Mutating a nanobody against a Paenibacillus thioredoxin

An exposed tryptophan, just ahead of a pair of cysteines, marks this site on the thiol reductase thioredoxin of Paenibacillus. The binder was a nanobody, numbered here sequentially along its chain. Structures and binding effects alike were model predictions, and experiments might show otherwise.

Target sequence: MKKLSSASEFEREIQGDQTAVVKFYADWCPDCKRLDQHFGQIISEYPTFNFYDVNVEELVDVAEGQDVRGIPSLLVFRNGQKVAHLHSANLKTPQQARDFLNTL

Starting nanobody: QVQLQESGGGLVQPGGSLRLSCAASGSSDRILTMGWYRQAPGKQREQVATIWANSNTTYADSVKGRFTISRDNAKNTVYLQMNSLKPEDTAVYYCNAYVLTPNGELPRSWGQGTQVTVSS

Modelled complex:
């Protein structure tokens, strides 16, 4: 999983035709930390997806521009377009992440 | 929840000036962005100006050079200085905030709006 450190990097990484899955988080967020304990295994289950992190306090313009309303959130991009958005209210367990990713 | 209160709207002649204010209250420690949008009758709401916590700003092309957004962190207030006003600036102006709460929510809050009317 690669942490994105600039808006330019975010825009570049979402342009590919491979599915880009971007997790939005903050360092202090307990729900984010709980999900992180399981997310390595989830990544291994979807080897054709590219996984990225965005810290919402560091890349505010990215988070706002993508309409992130809570953390953690999973946003999915293909060819520079957001094709799916999992809000934090529906991302409380690792199984909810799997269920979402299985729809892609 | 952040609450936003706009003020400063009114009736002004073309070429005149107004200063809008938007005071934020409630939990405001992590306001990430504040800004102004406007909506004229029969038109879509459009972004006017935005200011980030780091004081970076952006403006709609139609207002560049005439409008200035600023922030007073001590008062938790954002201002929109509007100069060289034109009839096409007539609209309801809404304050907006993008906020990160301690619970990990990122709500977008809106004010109720303030009317600006520019007429000869």

At the start, the nanobody's CDR1 and CDR2 loops met target E57 and the helix bearing V60, D61 and E64. CDR3 touched that helix too, along with the target loops around W28 and V68 to I71. Each trial mutated the nanobody and was compared with the parent sequence, the best design up to that point.

Trial 1. G104W replaced a CDR3 glycine whose only contact was a backbone hydrogen bond with target I71. The predicted hold on the target tightened. W104 kept that bond and lay against target A26, W28, C29, P30 and I71, while binder L100 left W28. The indole probably covered nonpolar surface that glycine could not reach. This variant became the parent sequence.

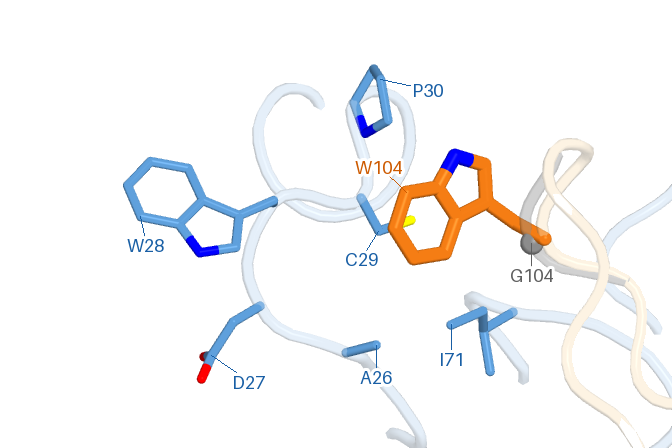
G104W beside target W28, C29, P30 and I71, with the old side chain gray, the new one orange and target residues blue. These views use one predicted model apiece and draw its polar contacts as dashes; the description keeps to bonds found in a majority of the models.

Trial 2. L100A and R108Q altered CDR3, where the leucine rested on target E57 and the arginine formed a salt bridge with E64, close to the like-charged R69. The variant's predicted affinity sank far below that of the parent sequence. No reliable pose emerged. Lost packing, lost charge pairing or both may have been responsible.

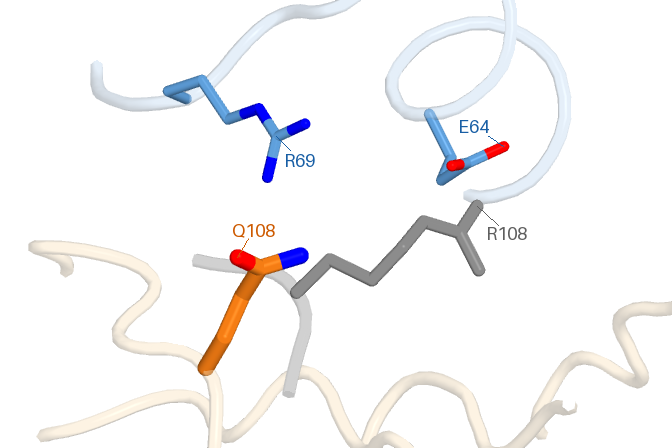
R108Q with target E64 and R69.

Trial 3. Y98S removed a CDR3 tyrosine that lay across target V60, A63 and E64 and hydrogen-bonded to the backbone of A63 and V68. This binder was predicted to bind far more weakly. S98 made only a hydrogen bond to target E64, and binder T33 lost its own. Serine evidently supplied a hydroxyl without the ring's reach or packing.

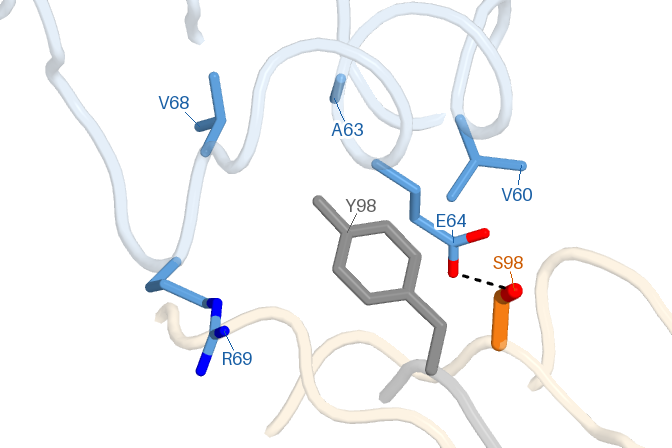
Y98S with target V60, A63, E64 and V68.

Trial 4. W104V and L106D replaced the tryptophan beside target W28 and a CDR3 leucine that contacted V56, V68, R69 and G70 and shared a backbone hydrogen bond with R69. The pair was expected to weaken the complex greatly. The variant could not be placed with confidence. Valine offered less surface, and aspartate would be costly to bury among valines, but their effects were not separated.

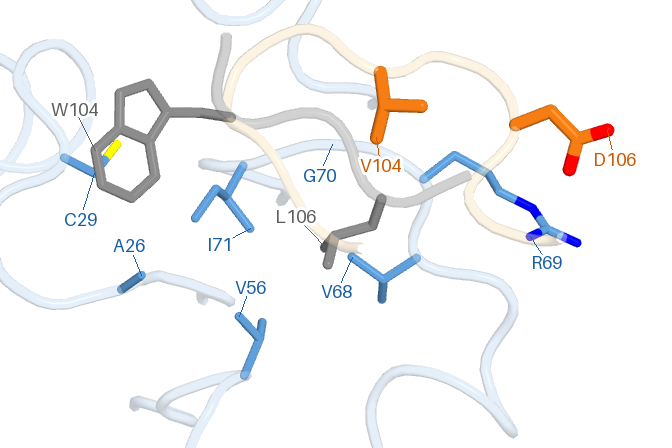
W104V and L106D laid onto the earlier design's pose, near target C29, V56, V68 and I71.

Trial 5. L32T in CDR1 and L100I in CDR3 changed leucines that rested on target V60 and E57, respectively. The modelled hold loosened sharply. No dependable pose was found. Both replacements branch close to the backbone and may have fitted poorly.

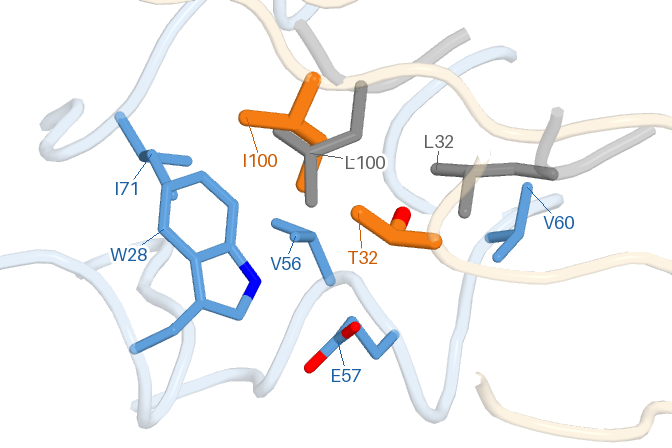
L100I and L32T with target W28, E57 and V60.

Trial 6. L32F and Y98V changed two residues that shared target V60, the tyrosine also bonding to the target backbone. Predicted affinity fell far below that of the parent sequence. The binding pose was uncertain. Losing the tyrosine was a plausible cause, given trial 3, though phenylalanine may have contributed.

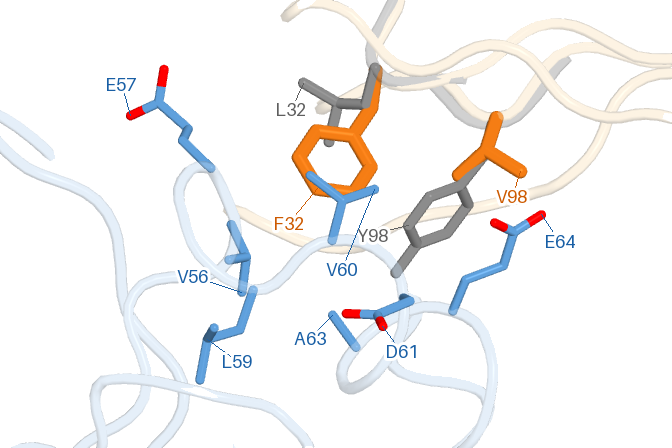
Y98V and L32F laid onto the earlier design's pose, near target V60, A63 and E64.

Trial 7. S28D and T33S changed a CDR1 serine with no lasting target contact and a threonine hydrogen-bonded to target E64. This binder was predicted to bind more strongly. S33 kept the bond, and binder D28 made no steady contact. Binder W52 gained a hydrogen bond to target E64, and L106 reached target I71. Removing a methyl group may have let the interface settle, although neither mutation was tested alone. Both entered the parent sequence.

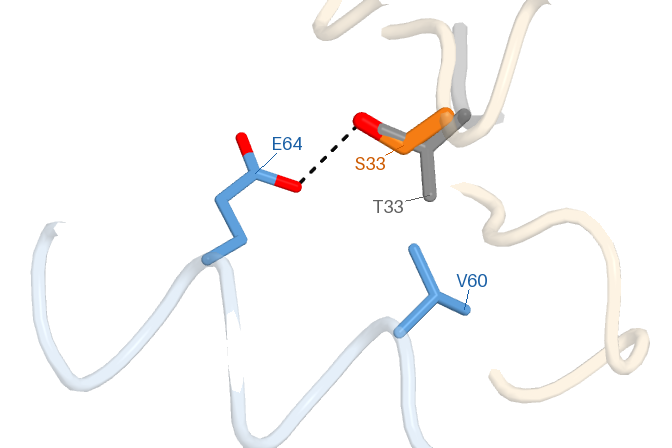
T33S with target V60 and E64.

Trial 8. W52Y replaced a CDR2 tryptophan that lay on target V60 and D61 and bonded to E64, while W104M replaced the one covering target A26, W28, C29, P30 and I71. The pair was expected to leave the complex about as stable. Y52 kept the packing without the hydrogen bond. M104 missed only target A26, and binder L100 returned to W28. Flexible methionine apparently covered much of the same patch, though opposing effects could have cancelled. The parent sequence stood.

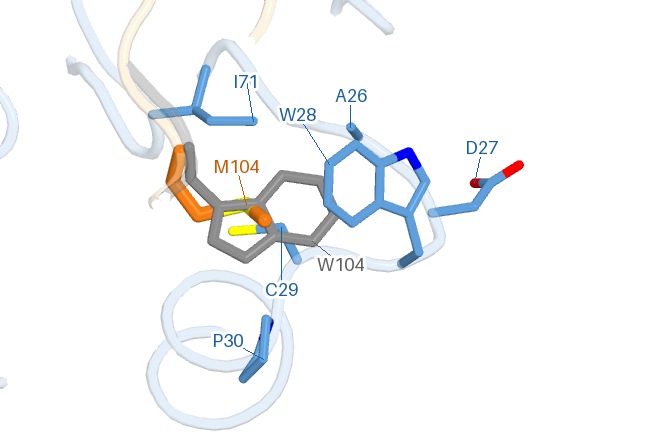
W104M with target A26, W28, C29, P30 and I71.

Trial 9. T101S changed a CDR3 threonine without steady target contact, and W104M again replaced the indole beside target W28. The predicted hold loosened. S101 grazed target W28, while M104 lost A26 but added D31. These contacts did not clearly explain the decline.

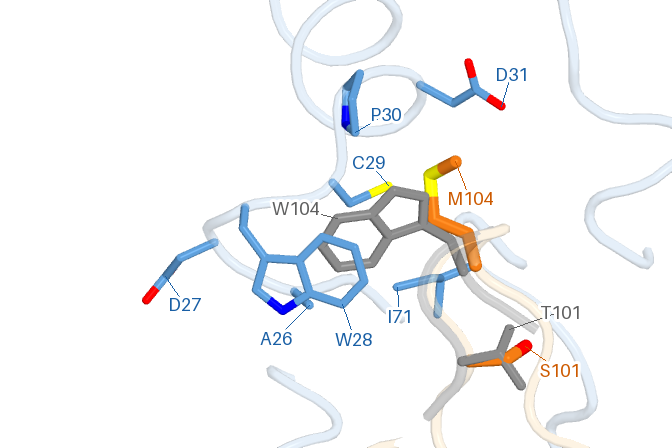
W104M and T101S with target W28, C29, P30 and D31.

Trial 10. R30E reversed a CDR1 charge paired with target E57, and L106F enlarged the leucine lying among target V56 and V68 to I71. The variant's computed affinity dropped far below that of the parent sequence. E30 made no lasting contact, F106 lost target V68, and binder Y98, L100 and W104 each gave up a contact. Repulsion from target E57 and crowding by the ring were both plausible.

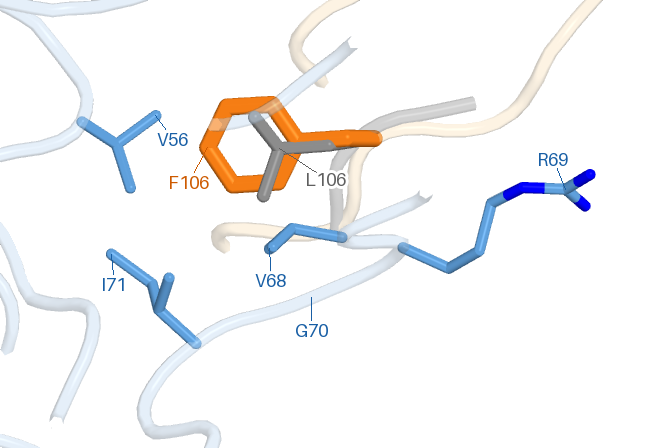
L106F with target V56, V68, R69, G70 and I71.

Trial 11. Y98V alone replaced the tyrosine spanning the target helix and the V68 backbone. This binder was predicted to bind much more weakly. V98 touched only target E64, binder W52 lost its hydrogen bond, and L106 slipped from target G70 and I71. The tyrosine appeared to support its neighbours' contacts as well as making its own.

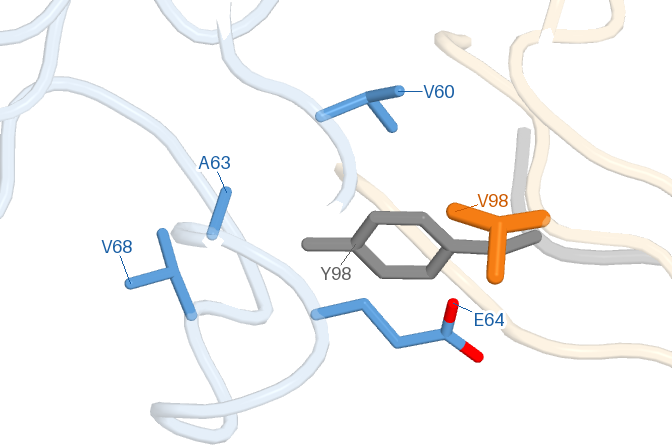
Y98V with target V60, A63, E64 and V68.

Trial 12. T50I changed a CDR2 threonine that brushed target E64, and Y98R replaced the tyrosine lying against the same glutamate. The pair was expected to weaken the complex greatly. I50 had no steady contact. R98 formed a salt bridge with target E64 but approached the positive R69, and binder S33 and W52 lost their hydrogen bonds to E64. The new ion pair was probably poor compensation for the ring.

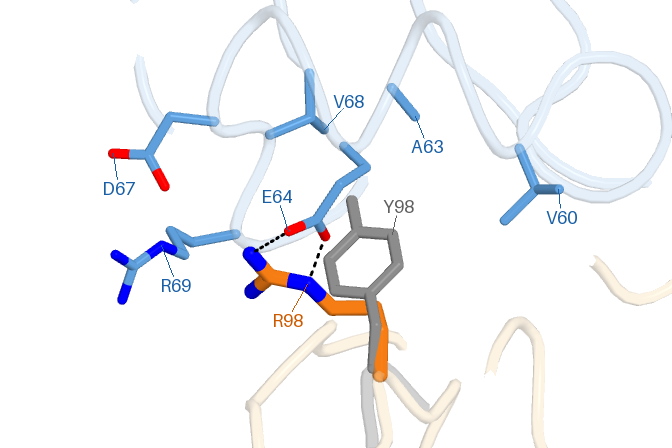
Y98R with target E64, V68 and R69.

Trial 13. W52Y and Y98I replaced two aromatic residues that each contacted target V60 and E64. The modelled hold loosened. Y52 stayed on target V60 and D61, I98 touched only E64, and binder S33 lost its hydrogen bond. Isoleucine, like valine, could not supply the tyrosine's bonds to the target backbone. The contacts did not show why this decline was milder than in trial 11.

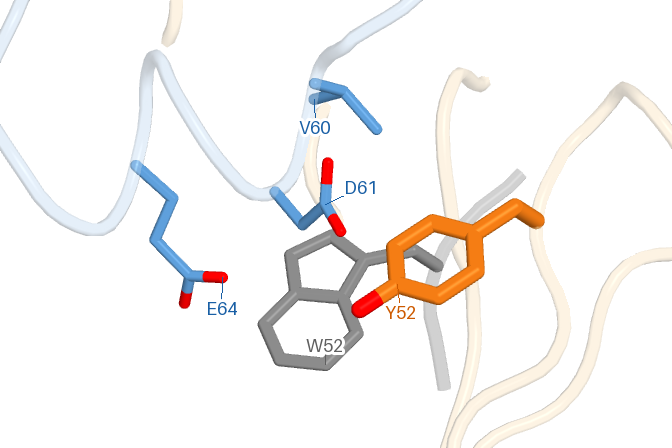
W52Y with target V60, D61 and E64.

Trial 14. Y98R and L100I replaced the tyrosine on the target helix and the leucine on target E57. Predicted affinity sank far below that of the parent sequence. R98 again paired with target E64 near R69, while I100 left E57 and merely brushed A26 and I71. Binder S33 and W52 again lost their bonds to E64, suggesting that the arginine disturbed that network.

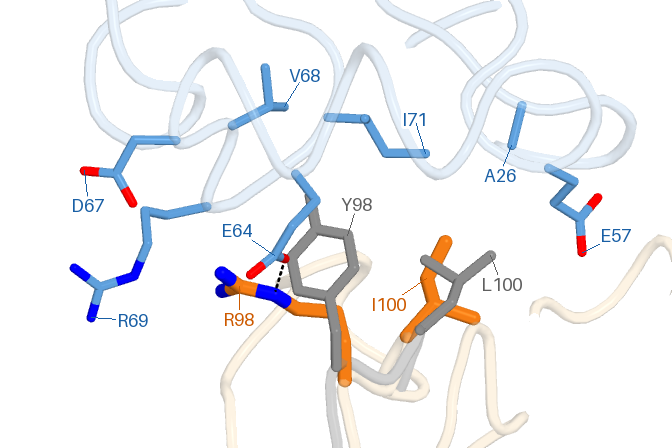
Y98R and L100I with target E57, E64, R69 and I71.

Trial 15. W52Y and A53L changed adjacent CDR2 residues, the tryptophan on target V60, D61 and E64 and an alanine that grazed V60. This binder was predicted to bind more strongly. Y52 retained V60 and D61 but not the E64 bond, and L53 lightly touched target E57. The contacts offered no clear reason for the gain. Both mutations entered the parent sequence.

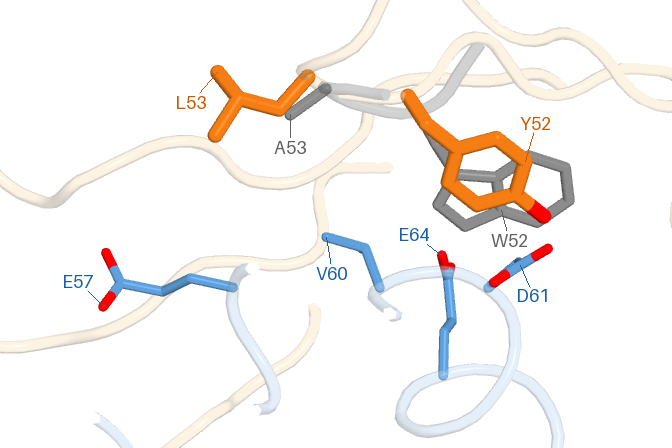
W52Y and A53L with target E57, V60, D61 and E64.

Trial 16. Y98V removed the tyrosine bonded to the backbone of target A63 and V68, and T101S changed a threonine with no steady contact. The pair was expected to weaken the complex severely. V98 scarcely reached target E64, S101 found no partner, and binder L106 lost target G70 and I71. The resemblance to trial 11 pointed to the missing tyrosine.

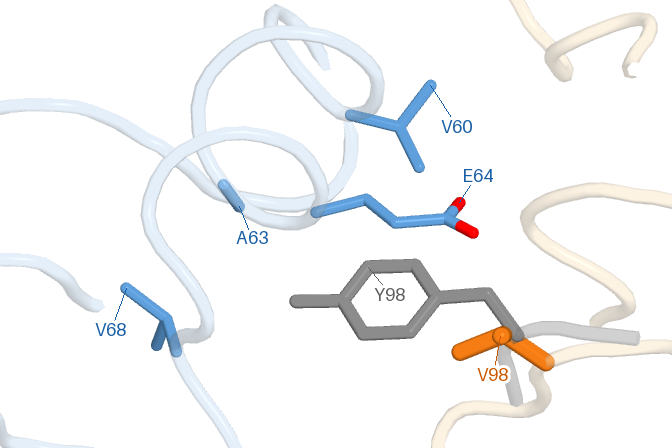
Y98V with target V60, A63, E64 and V68.

Trial 17. W104M replaced the indole beside the target's W28 loop, and P107Y replaced a CDR3 proline that skimmed target R69. The predicted hold loosened. M104 lost target A26 and P30, Y107 made no lasting contact, and binder L106 lost target V56 and I71. The proline may have held L106 in position, although it was never mutated alone.

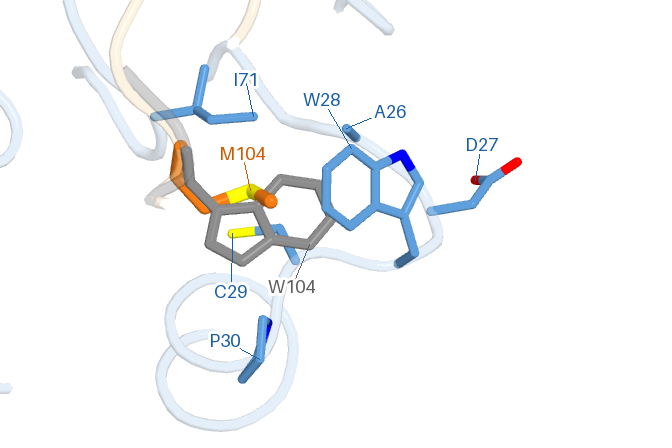
W104M with target A26, W28, C29, P30 and I71.

Trial 18. Y98V and W104M removed the rings lying on the target helix and the W28 loop. The variant's computed affinity fell far below that of the parent sequence. M104 kept all the tryptophan's contacts except target A26, whereas V98 touched only E64. Since Y98V alone had been so costly, it probably accounted for most of the loss.

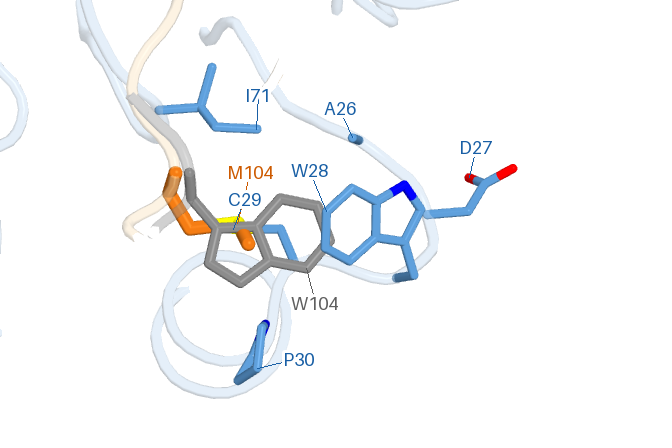
W104M with target W28, C29, P30 and I71.

Trial 19. S33D and R108I changed two partners of target E64, one hydrogen-bonded and the other salt-bridged. This binder was predicted to bind far more weakly. It had no trustworthy pose. Placing an acid beside the glutamate while removing a positive partner probably made the electrostatics unfavorable.

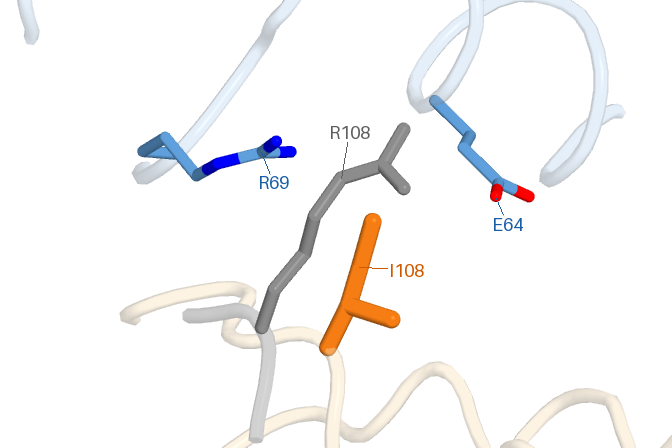
R108I with target E64 and R69.

The best design came from trial 15 and carried S28D, T33S, W52Y, A53L and G104W. Its interface was modelled with confidence, and it was predicted to bind far more strongly than the starting nanobody.

Final nanobody: QVQLQESGGGLVQPGGSLRLSCAASGSDDRILSMGWYRQAPGKQREQVATIYLNSNTTYADSVKGRFTISRDNAKNTVYLQMNSLKPEDTAVYYCNAYVLTPNWELPRSWGQGTQVTVSS

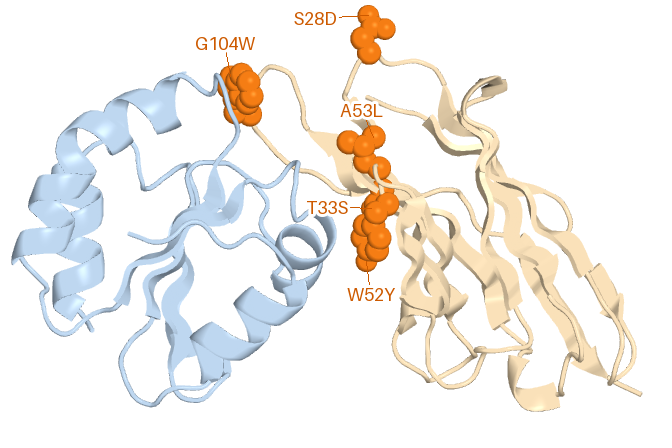
The final complex, with the target pale blue, the binder pale orange and side chains that differ from the start as orange spheres.

The predictions favored a binder with tyrosine at position 98, packed on the target helix and hydrogen-bonded to the backbone of A63 and V68. Every variant without it fared worse. At position 104 they favored a large nonpolar side chain over the target's W28 loop and I71, with tryptophan better supported than methionine.

On evidence from paired mutations, they also favored leucines at binder positions 32, 100 and 106, an aromatic ring at 52 over target V60 and D61, and a small hydroxyl side chain at 33. Binder R30 and R108 complemented target E57 and E64. The changes to avoid were acids facing those glutamates, a charged or bulkier residue at 106, and any exchange of the Y98 ring, even for a new salt bridge.